# Mutating a minibinder against a Clostridium glucosaminidase domain-containing protein

The target is a glucosaminidase domain-containing protein from Clostridium.

Target sequence: MIKIPKTSIDIYSLAELFLEEGQAEGVRGDIAFCQSIKETGFFKYGGQVLPEQNNYAGIGALNNEPIGKGAWFKEARDGVRAQIQHLKGYASKEELKNPCIDPRYDILRNLGVCGSAYYWEDLNGKWAVPGKNYGEDIIRIYNSIKKLM

Starting binder sequence: QFNDSDDPNEPRPLLQTVPASEMRRVAEAPAEAEEDPEAQEEILGVNDEDSAAGRRRGGRRASILN

This is the structural model for those sequences.
């Protein structure tokens, strides 16, 4: 198994974390992994999030802030868990099953956003701004990966 | 909501509705593409302006919800 070039975890092990954490919360972990592919540029990074942050979804990363300003997680599982929990926050009003690692989960609750997104495409303009094709790009990645199987 | 059987980009729910075995297969394929830049570009696609990797320049692009 080849490690991801700019992280300490290999891509297969990272994908396994997404499946595990997704199953724990009832979120599509397979597609969340595809979201991480989009957000990291297939783990090349080079944007606002550093590989060392273990932040696979750009949580807390704003355009006009210094590189590395977004959320930092101790290890890969924490970053994956936070991403899954943030997705669950958009998708459901149900309580989290695991203790909350997502440092911005309460923003979703406080602003009444929980349960406002059903499809990945509903994240357009919410997860990414303007984000007109945000969900569609993720699904396209997912379909491309499925062709390789 | 309508799903067209000929639409390869059919919308997907955020919440899990498929068997775990199907999801596991998605975990295996990207490792094969890791050393193939052309496969990476085909998988990734063209627009990364609304991702963390693409948000290095320009105005405000990030949502305060995240």
């Amino acid at each position: 198994m080849i490690k991801i070039p700019k992280t300490s975890i290999d891509i297969y092990s990272l994908a396994e974390l997404f499946l595990e954490e997704g199953q724990a919360e009832g979120v599509r972990g397979d597609i969340a992994f595809c979201q991480s592919i989009k957000e990291t540029g297939f783990f090349k990074y080079g944007g606002q999030v550093l590989p060392e942050q273990n932040n696979y979804a750009g949580i807390g990363a704003l355009n006009n802030e210094p590189i590395g300003k977004g959320a930092w997680f101790k290890e890969a599982r924490d970053g994956v868990r936070a991403q899954i929990q943030h997705l669950k926050g958009y998708a459901s009003k149900e309580e989290l099953k695991n203790p909350c690692i997502d440092p911005r989960y309460d923003i979703l609750r406080n602003l009444g956003v929980c349960g406002s997104a059903y499809y990945w495409e509903d994240l357009n303009g919410k997860w990414a701004v303007p984000g007109k094709n945000y969900g569609e790009d993720i699904i396209r990645i997912y379909n491309s990966i499925k062709k390789l199987m | 909501q309508f799903n067209d059987s000929d639409d390869p980009n059919e919308p997907r729910p955020l919440l899990q509705t498929v068997p775990a075995s199907e999801m596991r297969r998605v975990a295996e394929a990207p490792a094969e593409a890791e050393e193939d830049p052309e496969a990476q570009e085909e998988i990734l696609g063209v627009n990364d302006e609304d991702s963390a990797a693409g948000r290095r320049r320009g105005g405000r692009r990030a949502s305060i919800l995240n």

Nothing here is measured in a lab: the structures and the effect of each mutation are computed predictions.

## Step 1: alanine 52 to leucine

The binder's Ala52 sits in a loop, touching target Val49 and hydrogen bonding through its backbone to target Glu39 and Gln48. If leucine is introduced, the predicted verdict for binding is no real change. Leu52 keeps only the Glu39 bond, so the extra bulk seems to find nothing useful to grip. The starting design remains the baseline, the best design so far.

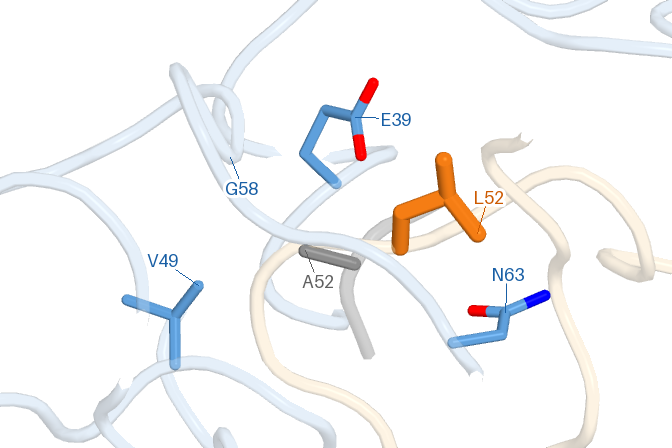
Alanine 52 to leucine, with the old side chain gray, the new one orange, and target Glu39, Val49, Gly58 and Asn63 blue. Throughout, dashed lines are the polar contacts of just the one model drawn; the text goes by what most predictions agree on, which may be fewer bonds.

## Step 2: leucine 14 to glutamine, aspartate 50 to leucine, isoleucine 64 to lysine

All three are binder loop residues. Leu14 nestles among target Ala91, Tyr118, Trp120 and Leu123, Asp50 touches target Gly131, and Ile64's backbone bonds to target Arg104. Here is the call for the trio: predicted binding is flat.

The pose shifts. Gln14 hydrogen bonds to target Tyr118, Leu50 meets target Lys38, and Lys64 only grazes the surface. The rearrangement may offset the lost hydrophobic packing. The baseline stays.

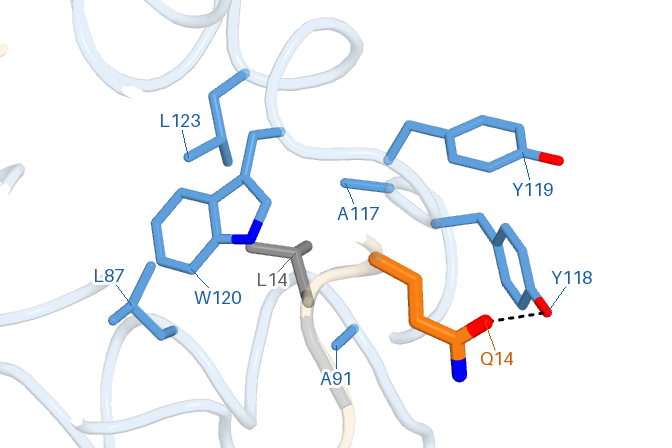
Leucine 14 to glutamine, with target Ala91, Tyr118, Trp120 and Leu123.

## Step 3: arginine 25 to histidine

Arg25, in the binder's first helix, rests against target Met149. Consider histidine here: relative to the baseline, predicted affinity is neither raised nor lowered. His25 cannot be placed reliably, so its contacts offer no explanation. Arginine stays.

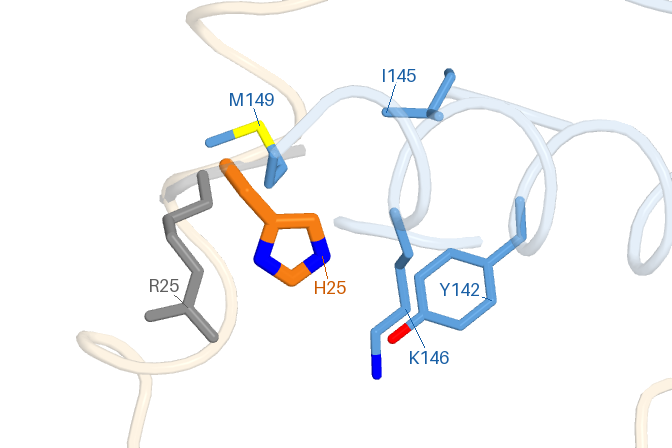
Arginine 25 to histidine, with target Tyr142, Ile145, Lys146 and Met149.

## Step 4: glutamate 28 to glutamine

On the same helix, the binder's Glu28 lies against target Tyr12. Following the mutation to glutamine, the complex shows greatly improved predicted binding.

Gln28 keeps that contact and adds a hydrogen bond to target Glu16. The likely reason is that a neutral amide of similar size removes repulsion between two acids and can donate a hydrogen bond instead. This becomes the baseline.

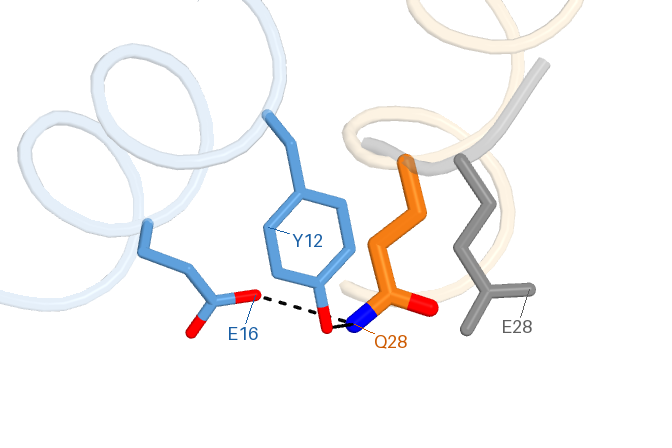
Glutamate 28 to glutamine, with target Tyr12 and Glu16.

## Step 5: glutamate 22 to leucine, proline 30 to histidine, alanine 62 to arginine

In the binder's first helix, Glu22 forms a salt bridge with target Lys146, and Pro30 meets target Phe33, Ile37, Phe42 and Ile145. In its tail, Ala62's backbone bonds to target Asn63. If all three mutations are introduced, the expected verdict is little change in binding.

Leu22 trades the salt bridge for target Met149, His30 occupies much the same hydrophobic patch, and Arg62 brushes target Val129. Gains and losses may cancel, and none of the three is kept.

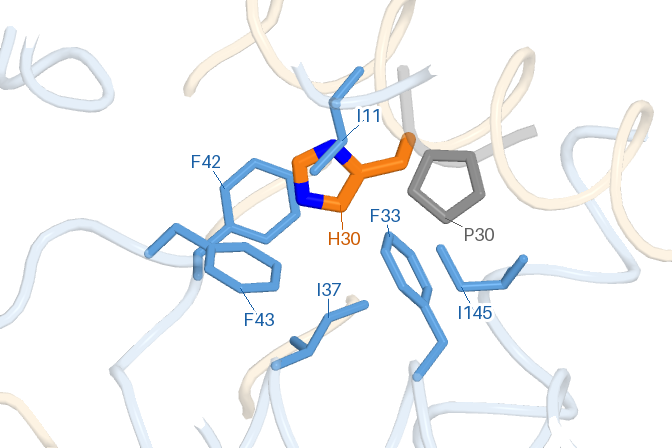
Proline 30 to histidine, with target Ile11, Phe33, Ile37 and Phe42.

## Step 6: leucine 44 to valine, alanine 52 to glutamate, isoleucine 64 to threonine

Leu44, in the binder's second helix, presses against target Ile37, Gly41 and Phe42. Binder Ala52 and Ile64 make the backbone bonds described earlier. Here is the call for this set: predicted binding is sharply down.

Val44 has no lasting contact, whereas Glu52 still engages target Glu39, Gln48 and Val49, and Thr64 keeps its bond to target Arg104. Valine is plausibly too short to reach the hydrophobic patch, though its effect is not isolated. The baseline holds.

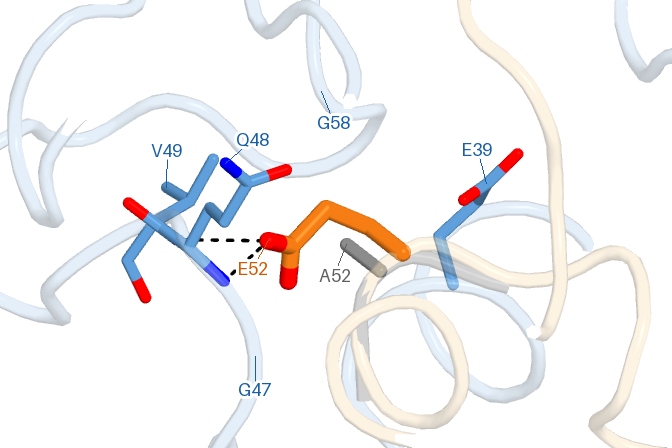
Alanine 52 to glutamate, with target Glu39, Gly47, Gln48 and Val49.

## Step 7: proline 11 to tyrosine

Pro11, in the binder's opening loop, leans on target Tyr119. Consider tyrosine in its place: against the baseline, modelled affinity is much lower.

Tyr11 finds no stable partner, and the binder's Pro13 loses contact with target Tyr118. Proline's ring restricts the backbone, and probably holds this stretch in a shape that fits both target tyrosines. Proline stays.

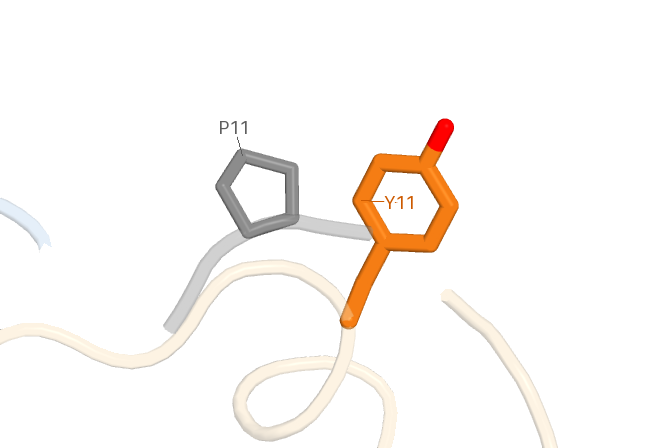
Proline 11 to tyrosine, with the old binder laid onto the new pose and no target residue close enough to draw.

## Step 8: asparagine 66 to tyrosine

The binder's last residue, Asn66, makes a web of hydrogen bonds, including to target His86, Tyr90 and the backbone of Lys126 and Trp127. Following the mutation to tyrosine, the complex shows essentially unchanged predicted binding.

Tyr66 gives up those bonds and lies against target Tyr90 and Lys126. Either packing compensates or this end contributes little. The mutation is set aside.

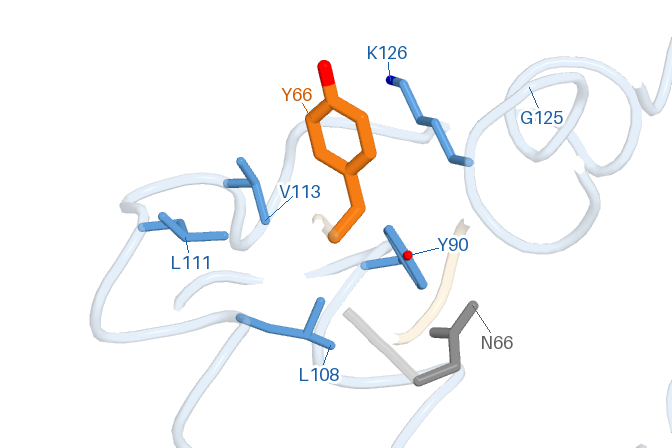
Asparagine 66 to tyrosine, overlaid on the new pose, with target Tyr90, Leu108, Leu111 and Lys126.

## Step 9: glutamate 22 to tyrosine, proline 30 to alanine, asparagine 66 to tyrosine

In the baseline binder, Glu22 pairs with target Lys146, Pro30 covers the patch around target Phe33, and Asn66 holds its hydrogen bonds. If these mutations are introduced together, the predicted verdict for binding is improvement.

Tyr22 lies against target Asp30 and Met149 and hydrogen bonds to target Tyr142. Ala30 touches only target Phe33, but may suit the helix better than proline, which lacks a backbone hydrogen bond donor. Tyr66 makes only glancing contact and is neutral alone, so the gain probably involves position 22, 30 or both. All three enter the baseline.

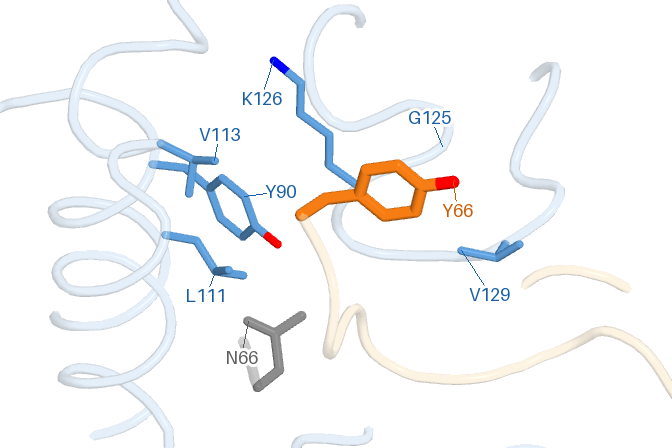
Asparagine 66 to tyrosine, overlaid on the new pose, with target Tyr90, Leu111, Lys126 and Val129.

## Step 10: glutamine 40 to leucine

Gln40, in the binder's second helix, touches target Phe42 and hydrogen bonds to target Lys44. Here is the call for leucine: computed binding is flat. Leu40 keeps the Phe42 contact without the bond, suggesting that the bond is dispensable. Glutamine stays.

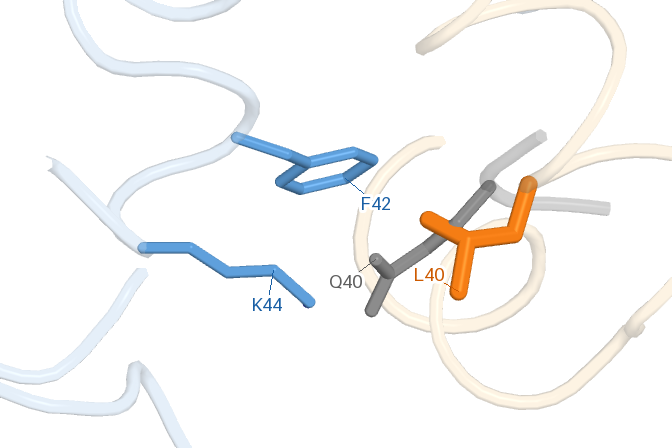
Glutamine 40 to leucine, with target Phe42 and Lys44.

## Step 11: glutamine 40 to methionine, glycine 59 to asparagine, arginine 61 to phenylalanine

Binder Gln40 meets target Phe42 and Lys44, while in the binder's tail Arg61 touches target Asn63 and Gly59 skims it. Consider changing all three: expected affinity is about level with the baseline.

Met40 lies along the same two partners, Asn59 has no consistent contact, and Phe61 finds target Pro130. This looks like an even exchange of surface contacts, and the baseline stands.

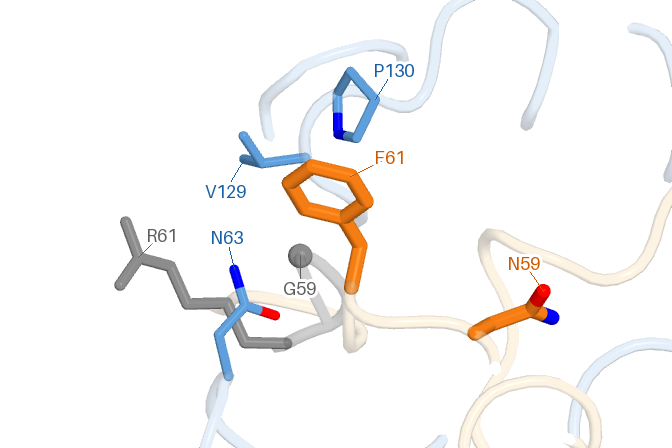
Arginine 61 to phenylalanine and glycine 59 to asparagine, overlaid on the new pose, with target Asn63, Val129 and Pro130.

## Step 12: alanine 33 to aspartate

Ala33, in the binder's first helix, sits against target Phe42. Following the mutation to aspartate, the complex shows impaired predicted binding.

Asp33 scarcely reaches target Phe42 and Leu148, and the binder's Glu34 loses its own Phe42 contact. A carboxylate prefers water, so it is probably a poor match for this greasy surface. Alanine stays.

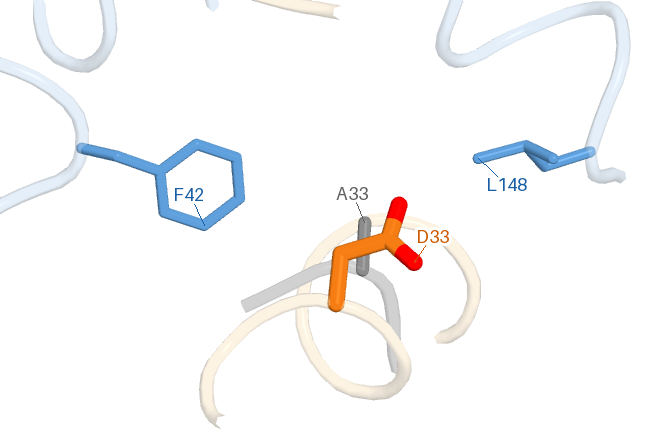
Alanine 33 to aspartate, with target Phe42 and Leu148.

## Step 13: aspartate 4 to leucine, threonine 17 to serine, isoleucine 43 to glutamate

In the binder's opening loop, Asp4 forms a salt bridge with target Arg28 and bonds to target Tyr142, while Thr17 touches target Gln23 and Gly26. In its second helix, Ile43 fits against target Phe42, Ile141 and Ile145. If these mutations are introduced, the predicted verdict is severely impaired binding.

Leu4 loses the polar bonds, Ser17 has no lasting contact, and Glu43 touches only target Ser144. Putting a charge on a hydrophobic patch is a likely cost, but any of the three could contribute. All are dropped.

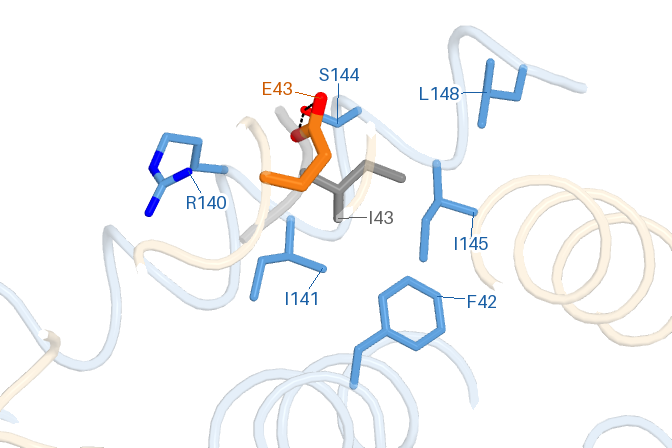
Isoleucine 43 to glutamate, with target Phe42, Ile141, Ser144 and Ile145.

## Step 14: tyrosine 66 to phenylalanine

The binder's terminal Tyr66 only grazes target Tyr90, Leu108, Leu111 and Lys126. Here is the call for removing its hydroxyl: predicted binding is flat. Phe66 settles on no partner, consistent with a loosely held chain end. Tyrosine stays.

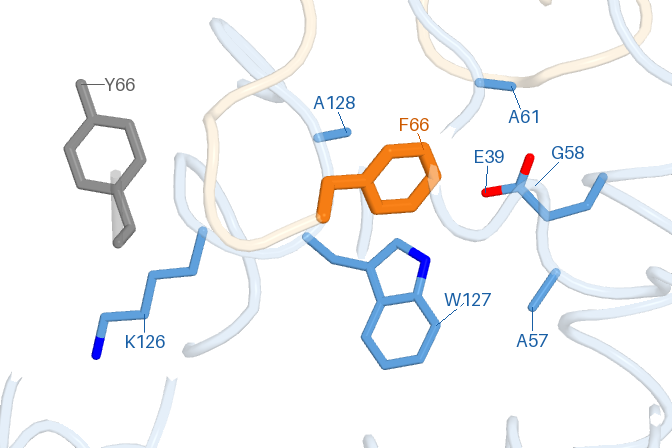
Tyrosine 66 to phenylalanine, overlaid on the new pose, with target Glu39, Lys126 and Trp127.

## Step 15: leucine 14 to glutamine, leucine 15 to glutamine, isoleucine 64 to threonine

In the binder's loops, Leu14 occupies the site around target Trp120 and Leu123, Leu15 touches target Val27 and Ala91, and Ile64 brushes target Leu62 and Arg104. Consider these three polar replacements: relative to the baseline, predicted affinity is lowered.

Gln14 keeps its backbone bonds but loses target Leu123, Gln15 loses target Val27, and Thr64 gains target Trp127. Thinner hydrophobic packing is the likely cause. Gln14 is tolerated in step 2, which points toward position 15 or the loss of both leucines, without clearing Thr64. The baseline stays.

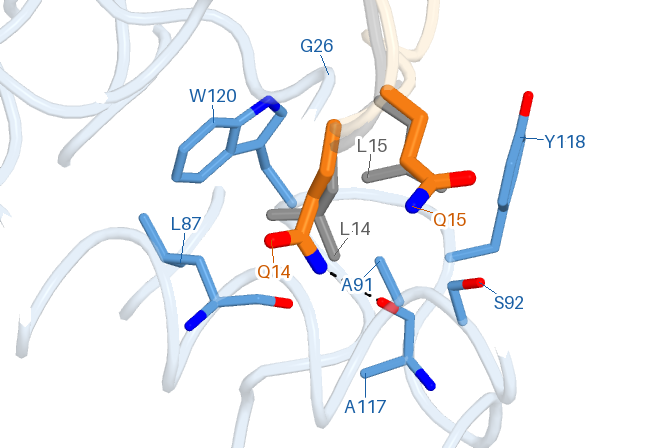
Leucines 14 and 15 to glutamine, with target Ala91, Ala117, Tyr118 and Trp120.

## Step 16: arginine 60 to valine

Arg60, in the binder's tail, skims target Asn63 and Val129. Following the mutation to valine, the complex shows about the same modelled binding. Val60 bonds to Asn63 through its backbone, so the side chain seems to matter little. Arginine stays.

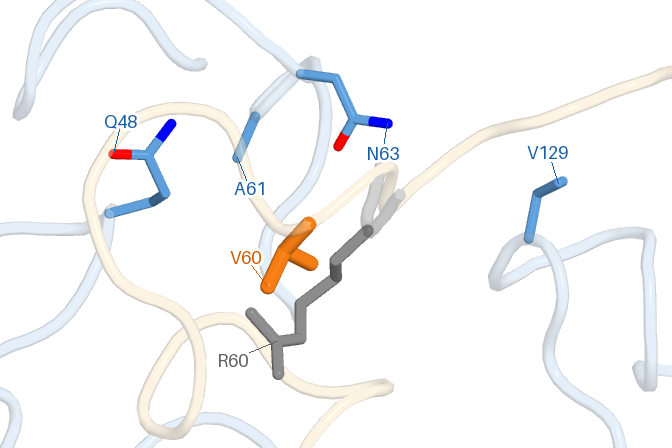
Arginine 60 to valine, with target Gln48, Ala61, Asn63 and Val129.

## Step 17: aspartate 6 to glutamine, arginine 24 to tyrosine, tyrosine 66 to glutamate

The binder's loop residue Asp6 and helix residue Arg24 form salt bridges with target Lys146 and Glu16 respectively, while its Tyr66 is loosely held. If all three are mutated, the computed verdict is no clear change in binding.

Both bridges go. Gln6 has no stable partner, Tyr24 rests on target Tyr12, and Glu66 hydrogen bonds to target Tyr90. The bridges may be worth little, or the new contacts may replace them. Nothing is carried forward.

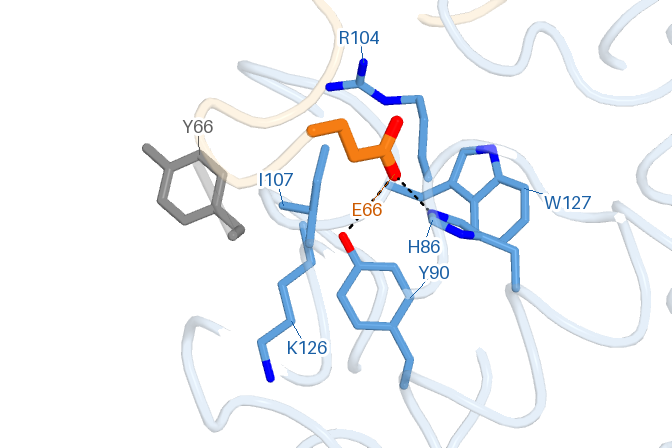
Tyrosine 66 to glutamate, overlaid on the new pose, with target His86, Tyr90 and Arg104.

## Step 18: serine 51 to alanine

The binder's loop residue Ser51 touches target Lys38 and Glu39. Consider alanine here: predicted affinity is neither raised nor lowered. Ala51 holds neither contact, which suggests that they contribute little. Serine stays.

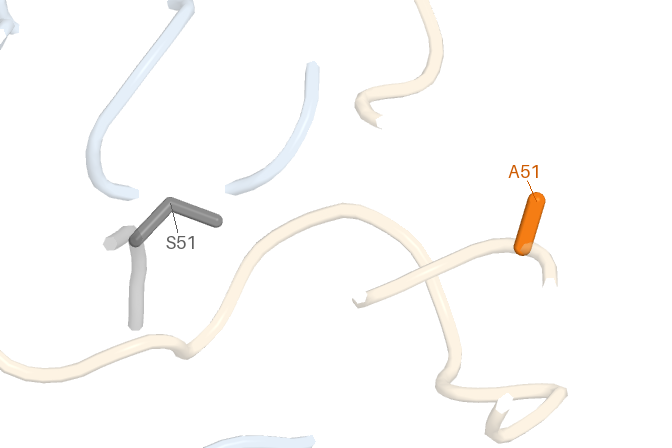
Serine 51 to alanine, overlaid on the new pose, with no target residue close enough to draw.

## Step 19: valine 26 to phenylalanine, glutamate 34 to valine, isoleucine 64 to leucine

In the binder's first helix, Val26 meets target Phe33 and Met149, and Glu34 meets target Ile11 and Phe42. Its Ile64 lightly touches target Leu62 and Arg104. Following these mutations, the complex shows weaker predicted binding.

Phe26 additionally reaches target Cys34, Tyr142 and Ile145, Val34 touches target Ile2 and Phe42, and Leu64 has no settled contact. The contacts do not readily explain the decline, and no single mutation can be blamed. The baseline stays.

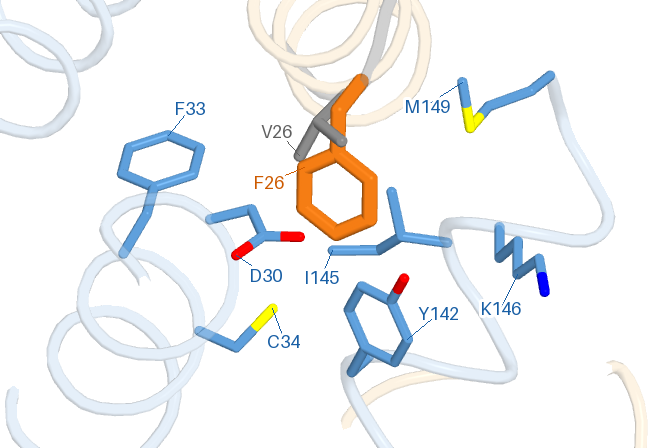
Valine 26 to phenylalanine, with target Phe33, Cys34, Tyr142, Ile145 and Met149.

## The final design

The best design comes from step 9. It carries glutamate 22 to tyrosine, glutamate 28 to glutamine, proline 30 to alanine and asparagine 66 to tyrosine. Its interface is confidently modelled, and its predicted binding is far better than the starting design's.

Final sequence: QFNDSDDPNEPRPLLQTVPASYMRRVAQAAAEAEEDPEAQEEILGVNDEDSAAGRRRGGRRASILY

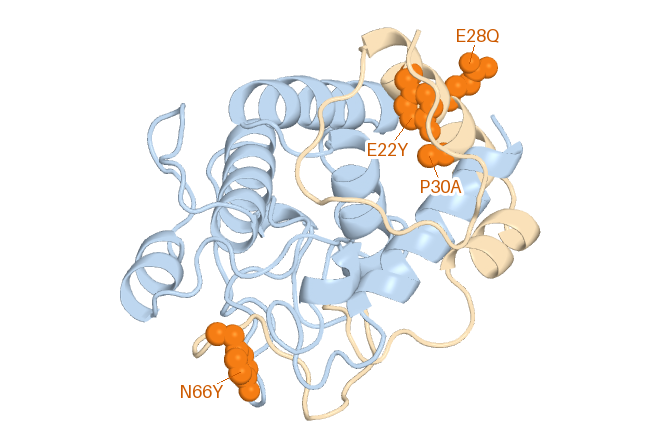
The final complex, with the target pale blue, the binder pale orange, and side chains that differ from the start as orange spheres.

## What this target wants from a binder

Along the binder's first helix, the predictions favor neutral glutamine over glutamate at 28, near target Tyr12 and Glu16. Its hydrogen bond is absent from the final model, so shedding the charge may be what counts. They also favor tyrosine at 22 and alanine at 30, tested only together, and a small nonpolar residue at 33 against target Phe42.

Hydrophobic contacts appear to carry much of the rest. Binder Pro11 on target Tyr119 has the most direct support. Combined mutations suggest keeping the binder's Leu14 and Leu15 near target Ala91, its Ile43 and Leu44 around target Phe42, and possibly its acidic Asp4 beside target Arg28.

The predictions argue against acids facing target Glu16 or the Phe42 patch, tyrosine at binder position 11, and probably a shorter side chain at 44. Single mutations at binder positions 40, 51, 52, 60 and 66 make little predicted difference, so those sites appear to leave more freedom.